# Nanobody design against a LysM domain protein from Lactobacillales

Target sequence: MTPAATTQASTTTTATAATTSSSKEWIAQKESGGSYTATNGQLIGRYQLSASYLNGDYSAANQEKVADQYVTSRYGSWDAAKSFWLSNGWY

Starting nanobody (both chains numbered sequentially, not by an antibody scheme): QVQLVQSGGGLVQAGGSLRLSCAASVRISSFYDMGWYRQAPGKQRELVADITSDGRTGYADSGKGRFTISRDNAKNTVYLQMNRLKPEDTAVYYCHALLVSNLTDTAWGQGTQVTVSS

Structure prediction before any mutation:
């Protein structure tokens, strides 16, 4: 669950810091430090996606699009992807 | 198109074990990320375990420590060993293949019911 749209003052919401709670950004920082030009073998860019998923288009815009598609298809949400990453050290 | 044929489900008492099998019509090592998903009535389908084309495995928290995904490359078959089953594991389990060179080339198995009685 992503509470980024609404943060209630109630402590029961376990209010999250919006600047640090984005699971997509968290994964980007863990995978590449945020760099669109990072590489590690076949892993390319900000989200360290397989080069085959990017199909030769390594632009930042395509990295963003494909990362969203990959995560939605496999996990349903970036929050679920982060949970998987924490359990496995990769996503 | 890859065809995935599943087997191995059924009814089991809580605490028991099952092994699900998913046979692919083509070679899967080096070409496909494979995964097991499940869907209980009224719930969204969720990833349970996956194995990448290069053999790296991962697990959702719901089955971590109890479920093991593996692959037999000679048989082009992926397995999910499920131990210490709980009633909340009751669901239809689906095998999934994703071609690593083309994200639109996916396939699903036919689904197999797993029912865990108390």
């Amino acid at each position: 669950m992503t509470p980024a749209a609404t943060t209630q003052a109630s402590t029961t919401t376990t209010a999250t810091a919006a600047t640090t709670s984005s699971s997509k950004e968290w994964i980007a920082q863990k995978e590449s430090g945020g760099s669109y030009t990072a590489t590690n073998g076949q892993l390319i860019g900000r989200y360290q996606l397989s080069a085959s998923y990017l199909n030769g288009d390594y632009s930042a815009a395509n990295q963003e699009k494909v990362a969203d598609q990959y995560v939605t298809s496999r996990y349903g949400s970036w929050d679920a992807a982060k949970s998987f990453w924490l359990s496995n050290g990769w996503y | 198109q890859v065809q995935l044929v599943q087997s191995g489900g059924g009814l089991v008492q809580a605490g028991g074990s099952l092994r699900l099998s998913c046979a692919a019509s083509v070679r899967i090592s080096s070409f496909y990320d494979m995964g097991w998903y499940r869907q209980a009535p009224g719930k969204q389908r969720e990833l349970v375990a996956d194995i990448t084309s290069d053999g790296r495995t991962g697990y959702a928290d719901s089955g971590k420590g109890r479920f093991t995904i593996s692959r037999d490359n000679a048989k082009n078959t992926v397995y999910l060993q499920m131990n210490r089953l709980k009633p909340e594991d009751t669901a239809v389990y689906y095998c999934h293949a994703l071609l690593v060179s083309n994200l639109t080339d996916t396939a699903w198995g036919q689904g197999t019911q797993v029912t865990v009685s108390s």

All structures and effects on binding described here were computed by a prediction model, not measured in the laboratory.

## Round 1: Y59→L + L103→K

Replacing the binder's Y59 in CDR2 with leucine and L103 in CDR3 with lysine lowered predicted affinity. The pair removed an aromatic ring and added a positive charge, but neither design had a reliable placement on the target, so contacts could not explain the loss.

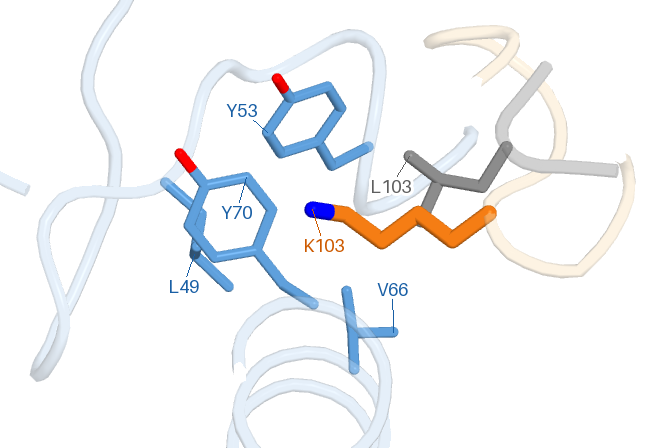
L103→K near target L49, Y53, V66 and Y70, with the old side chain gray, the new one orange and target residues blue. Here and below, any dashes link polar atoms that lie close in one sampled model; the text counts only contacts that most of the models share.

## Round 2: D33→Y + L98→Y

Tyrosines at binder positions 33 (CDR1) and 98 (CDR3) also ranked worse than the starting baseline. Aromatic rings offer broad surfaces for packing, yet these left the binding mode unresolved.

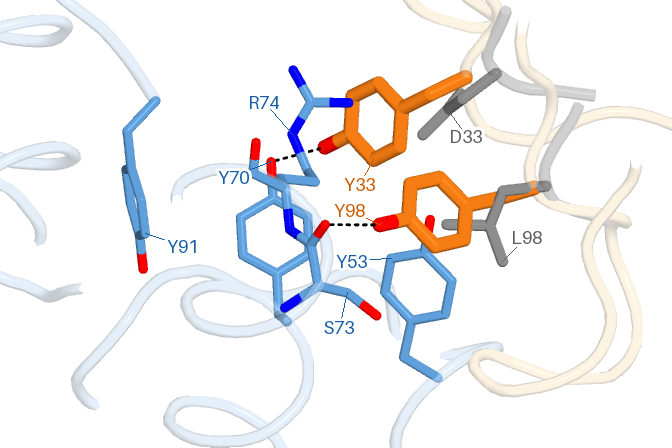
D33→Y + L98→Y with target Y53, Y70, S73, R74 and Y91.

## Round 3: L103→F

With phenylalanine at position 103, predicted binding was essentially unchanged. The larger hydrophobic side chain did not settle the nanobody on a site, and the starting design remained the baseline.

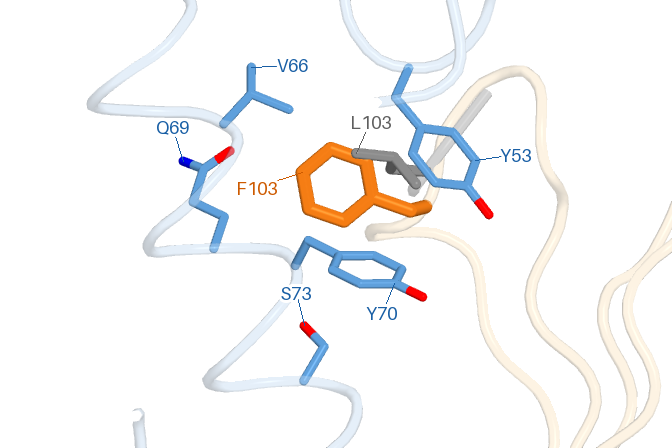
L103→F with target Y53, V66, Q69, Y70 and S73.

## Round 4: S101→F

Exchanging S101 in CDR3 for phenylalanine made no real difference to the ranking. A small polar side chain became a large nonpolar one, but the complex stayed uncertain and the replacement was dropped.

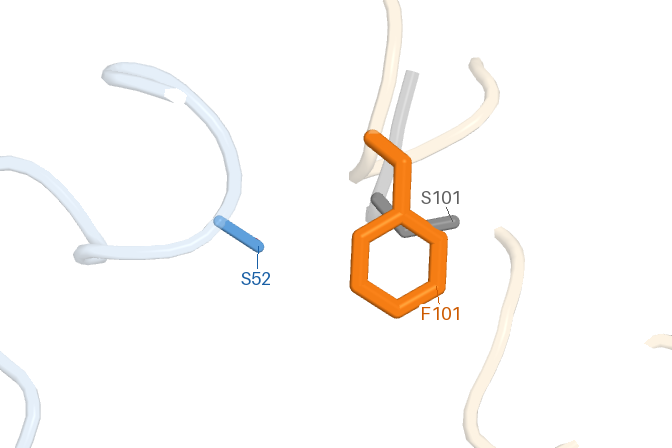
S101→F beside target S52.

## Round 5: L98→I + D105→N

Two conservative CDR3 replacements, L98→I + D105→N, gave much higher predicted affinity and became the baseline. The nanobody now had a defined pose, with I98 lying against S73 and R74 in a target helix. N105 made no consistent contact.

Isoleucine branches closer to the backbone than leucine, which may have suited the loop's shape, while asparagine removed a negative charge. Because they arrived together, neither could be given the credit.

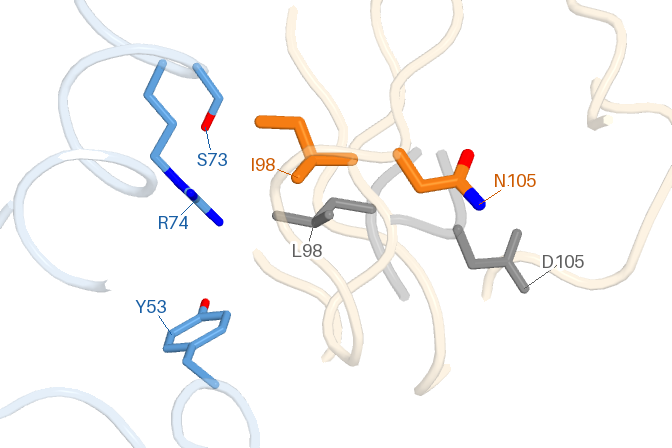
L98→I + D105→N with target Y53, S73 and R74.

## Round 6: I98→V + S101→G

Predicted binding was sharply reduced by I98→V + S101→G, and the pose became uncertain again. In the baseline, I98 rested on target S73 and R74, and the backbone of S101 hydrogen-bonded to target N55. Valine may have been too short to maintain the packing. Glycine can still make a backbone bond, but its flexibility may have loosened the loop.

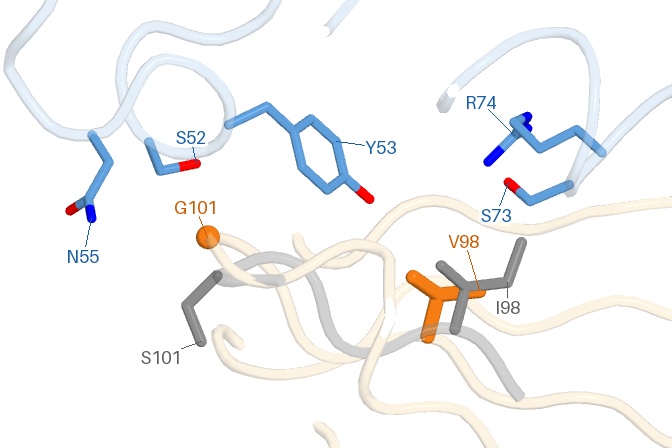
I98→V + S101→G with target S52, Y53, N55, S73 and R74.

## Round 7: I98→T

On its own, I98→T ranked far worse than the baseline. Threonine only grazed target S73 and lost the packing against R74. It shares isoleucine's branching but is shorter and polar, which suggested that this position needed nonpolar surface with enough reach to meet the helix.

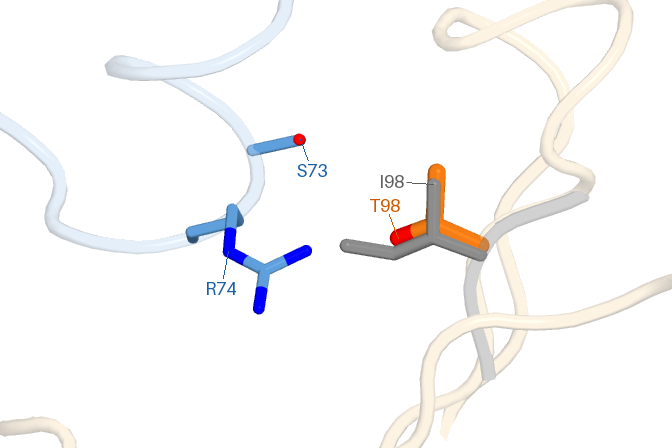
I98→T with target S73 and R74.

## Round 8: L103→N + T106→V

The CDR3 pair L103→N + T106→V had lower predicted affinity. L103 had nestled against target Y53, Q69 and Y70. Asparagine kept Q69 and Y70 and gained hydrogen bonds to target R74 and, through its backbone, S73, but it lost Y53. Position 106 only brushed target S73 either way. The new polar bonds may have been poor compensation for hydrophobic packing, although the valine could also have contributed.

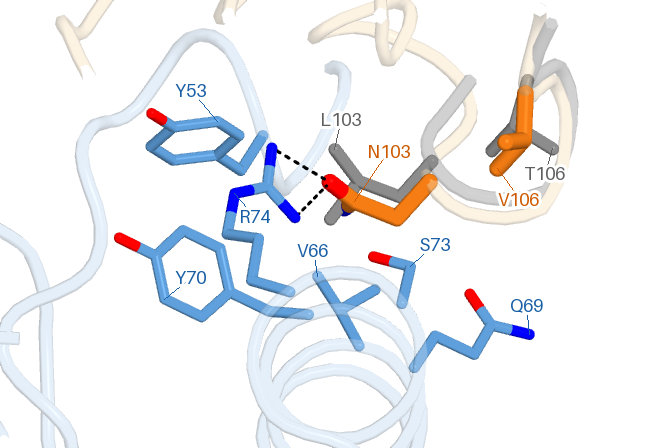
L103→N + T106→V with target Y53, V66, Q69, Y70, S73 and R74.

## Round 9: T57→I + L103→P

Combining T57→I in CDR2 with L103→P ranked much worse. Position 57 stayed peripheral, skimming target W90 and now N88 too. Proline retained target Y53 but gave up Q69 and Y70.

The binder also lost the packing of Y37 on target R74, I98 on S73 and V100 on S52, though V100 gained a backbone hydrogen bond to S52. Such widespread changes would fit a CDR3 distorted by proline's rigid ring, but that replacement was not isolated.

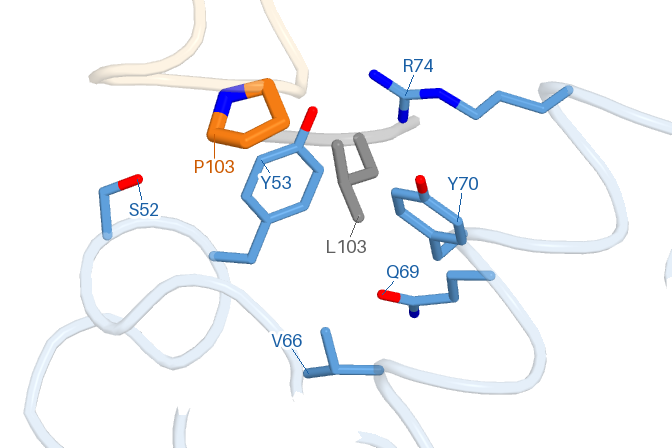
L103→P with target S52, Y53, V66, Q69, Y70 and R74.

## Round 10: R56→I

R56→I in CDR2 left predicted affinity about level and was not kept. The arginine had leaned on target W90, whereas isoleucine found no lasting partner.

Elsewhere, contacts were traded. Binder L47 picked up target W90, binder A60 met F84, and the backbone bond of binder Y59 moved from N88 to W90. Binder D33 stopped packing on target R74, and binder K64 lost its bond to the S87 backbone. These gains and losses apparently balanced.

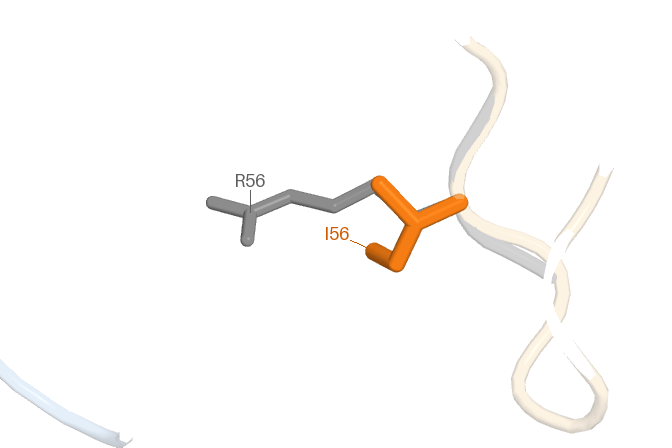
R56→I, with the old binder laid onto the new pose and no target residue close enough to draw.

## Round 11: R56→W

Tryptophan at the same position greatly reduced predicted binding. Arginine's contact with target W90 gave way to a complex with no dependable orientation. Since isoleucine had been tolerated, the likelier problem was the bulky, rigid ring rather than the missing charge.

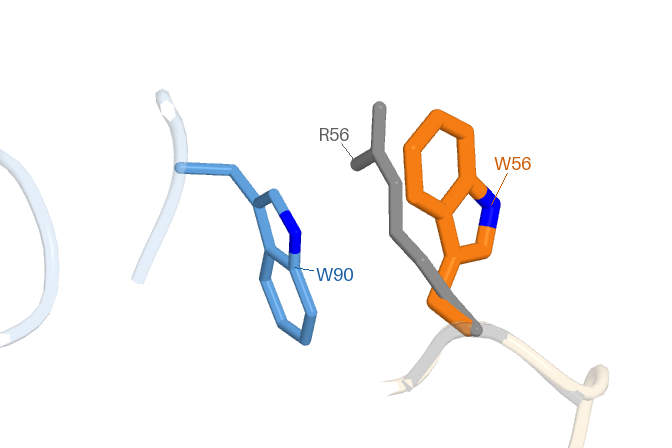
R56→W near target W90, with the variant laid onto the earlier design's pose.

## Round 12: G58→L + Y59→L

Leucines at CDR2 positions 58 and 59 ranked far below the baseline. G58 had lightly touched target F84, N88 and W90, and L58 packed properly on W90. However, position 59 lost its backbone hydrogen bond to target N88 and merely grazed W90, while binder K64 let go of the target's S87 backbone. Either leucine may have shifted this edge of the interface at a cost that the added packing did not repay.

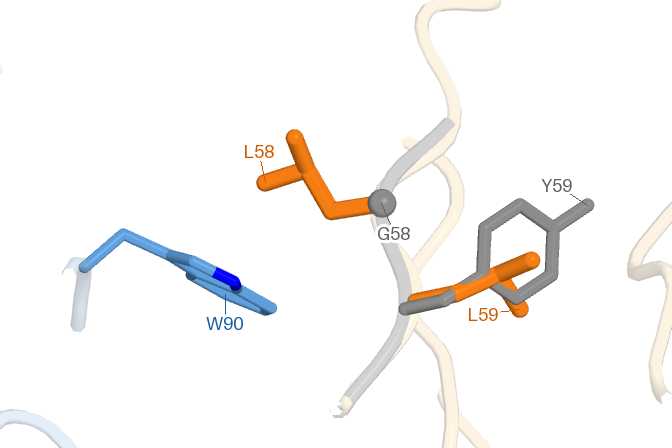
G58→L + Y59→L near target W90, with the old binder laid onto the new pose.

## Round 13: L103→T

Predicted affinity was far lower with L103→T alone. Leucine's packing on target Y53, Q69 and Y70 was gone, and no clear pose remained. This isolated the importance of position 103, where a short polar side chain was presumably a poor match for the target's tyrosine rings.

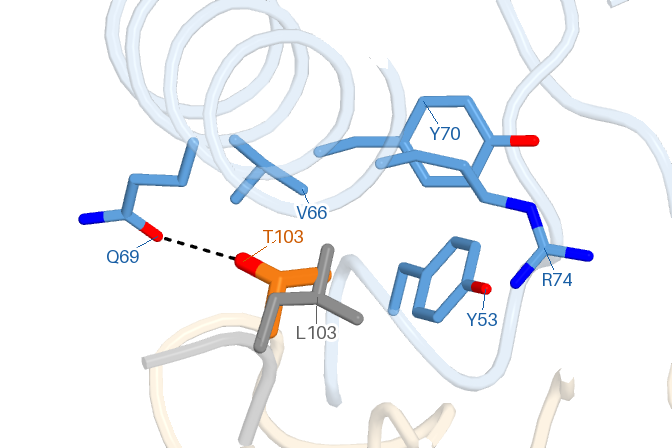
L103→T with target Y53, V66, Q69, Y70 and R74.

## Round 14: I98→M + N102→D

I98→M + N102→D improved predicted binding, and both entered the baseline. The longer, flexible methionine kept target S73 and R74 and also reached Y53 and Y70, the rings that binder L103 used. Position 102 in CDR3 had no persistent target contact before or after.

Binder L47 and A60 gained packing on target W90 and F84, respectively, and the backbone bond to target N88 passed from binder Y59 to D61. Binder D33 lost its packing and salt bridge with target R74. Methionine's reach was the most visible gain, but this round could not separate the two replacements.

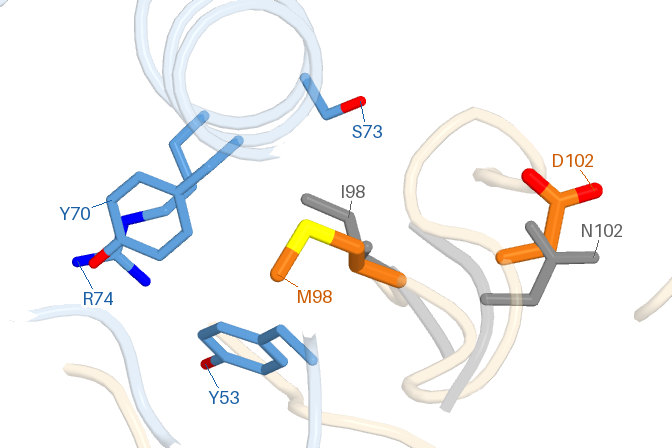
I98→M + N102→D with target Y53, Y70, S73 and R74.

## Round 15: D102→N

Reverting D102 to asparagine while keeping M98 ranked far worse. Neither residue consistently touched the target, yet binder H96 lost its hydrogen bond to the target's S73 backbone, and binder L103 lost target Q69.

The aspartate therefore mattered in this design, and methionine alone did not account for the previous gain. D102 may have acted indirectly, through the shape of CDR3 or its charge.

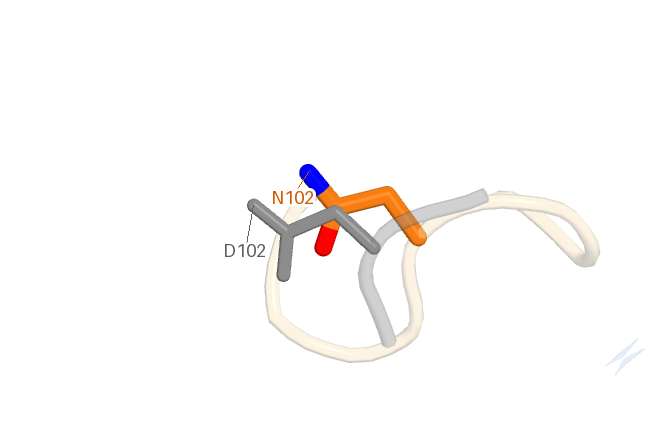
D102→N, with no target residue close enough to draw.

## Round 16: T104→I

T104→I in CDR3 brought much lower predicted affinity. Both side chains packed on target Q69, so the contacts did not explain the drop. Threonine's hydroxyl or smaller size may have suited a place beside a polar glutamine.

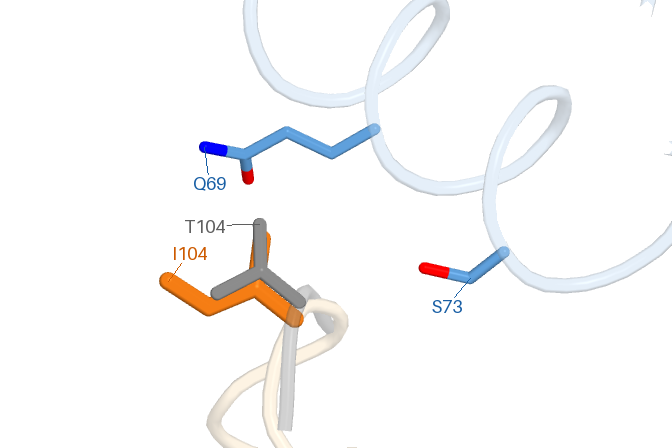
T104→I with target Q69 and S73.

## Round 17: R56→G + L103→P

The variant carrying R56→G + L103→P ranked far worse and had no trustworthy pose. R56 had only skimmed target S50 in this baseline, whereas L103 packed on target Y53, Q69 and Y70 and hydrogen-bonded to S73 through its backbone. Proline lacks an amide hydrogen and restricts the chain, making it the stronger suspect, though glycine could have loosened CDR2.

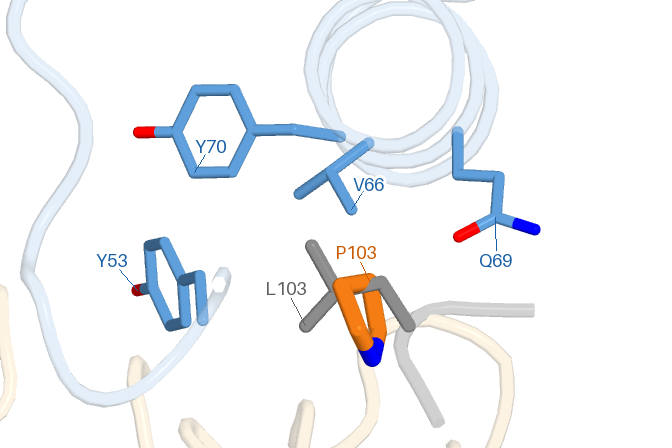
L103→P with target Y53, V66, Q69 and Y70.

## Round 18: R56→S + H96→E

Predicted binding was heavily reduced with R56→S + H96→E, and the placement again became uncertain. R56's contact with target S50 had been marginal, but H96 in CDR3 had hydrogen-bonded to the target's S73 backbone. A charged glutamate cannot donate a hydrogen bond to a backbone carbonyl, a plausible cause of the loss, although the serine's share was unknown.

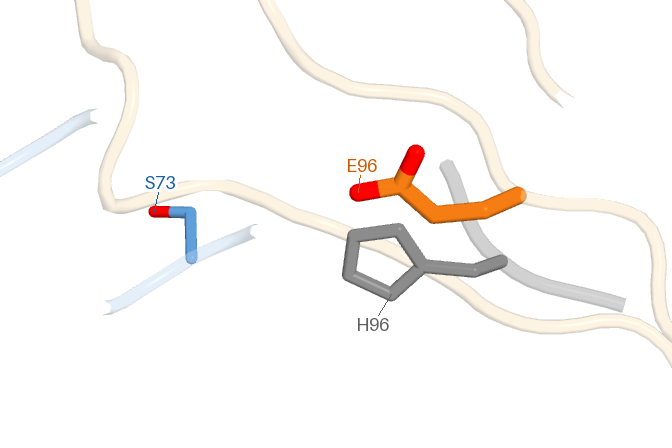
H96→E with target S73.

## Round 19: G58→R

G58→R raised predicted affinity and was kept. Where glycine had just brushed target W90, arginine packed against the ring and hydrogen-bonded to the backbone of target Y91. These gains apparently outweighed the nearby like charge of target R74. Leucine had also reached W90 in round 12, but it offered no side-chain hydrogen bond and came with Y59→L in an earlier baseline, so the comparison was imperfect.

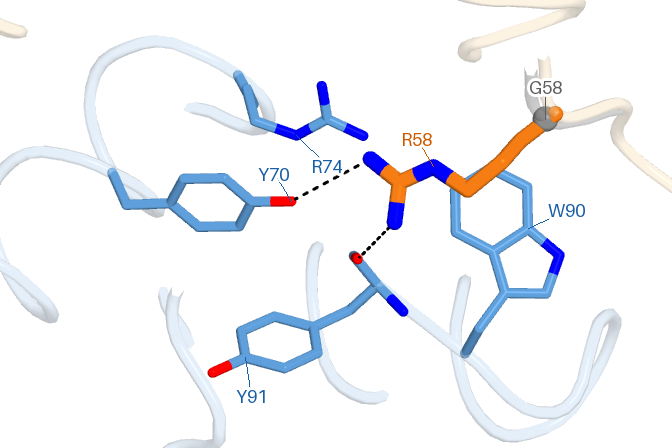
G58→R with target Y70, R74, W90 and Y91.

## The best design and what the target favors

The round 19 design, carrying G58→R + L98→M + N102→D + D105→N, ranked best overall and far better than the start, with a confidently predicted interface.

Final nanobody: QVQLVQSGGGLVQAGGSLRLSCAASVRISSFYDMGWYRQAPGKQRELVADITSDGRTRYADSGKGRFTISRDNAKNTVYLQMNRLKPEDTAVYYCHAMLVSDLTNTAWGQGTQVTVSS

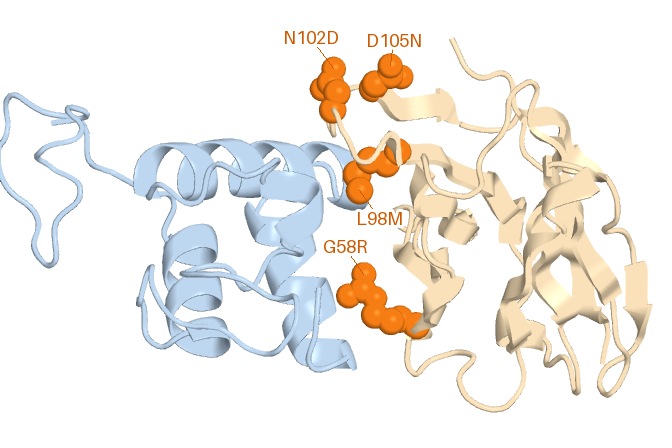
The final complex, with the target pale blue, the binder pale orange and side chains that differ from the start as orange spheres.

The predictions favored nonpolar CDR3 side chains against the target's helices: methionine, or previously isoleucine, at 98 and leucine at 103, together covering target Y53, Q69, Y70, S73 and R74. Binder V100 and D33 added packing on target Y53. Around this core, the final model paired binder H96 with the target's S73 backbone, T104 with Q69, and the S101 backbone with N55. Aspartate was preferred at 102 despite making no steady contact.

Target R74 was held by a salt bridge from binder D50 and by packing and a hydrogen bond from binder Y37. The target's Y75, F84 and W90 met framework L47, with binder A60 also on F84 and the D61 backbone bonded to target N88. At 58, the predictions favored arginine, which could both lie on W90 and bond to the Y91 backbone.

The clearest replacements to avoid were threonine at 98 or 103, isoleucine at 104, tryptophan at 56 and the return to asparagine at 102. Proline or asparagine at 103, glutamate at 96, valine at 98, glycine at 101 and leucine at 59 were also suspect, but were only tested alongside other changes.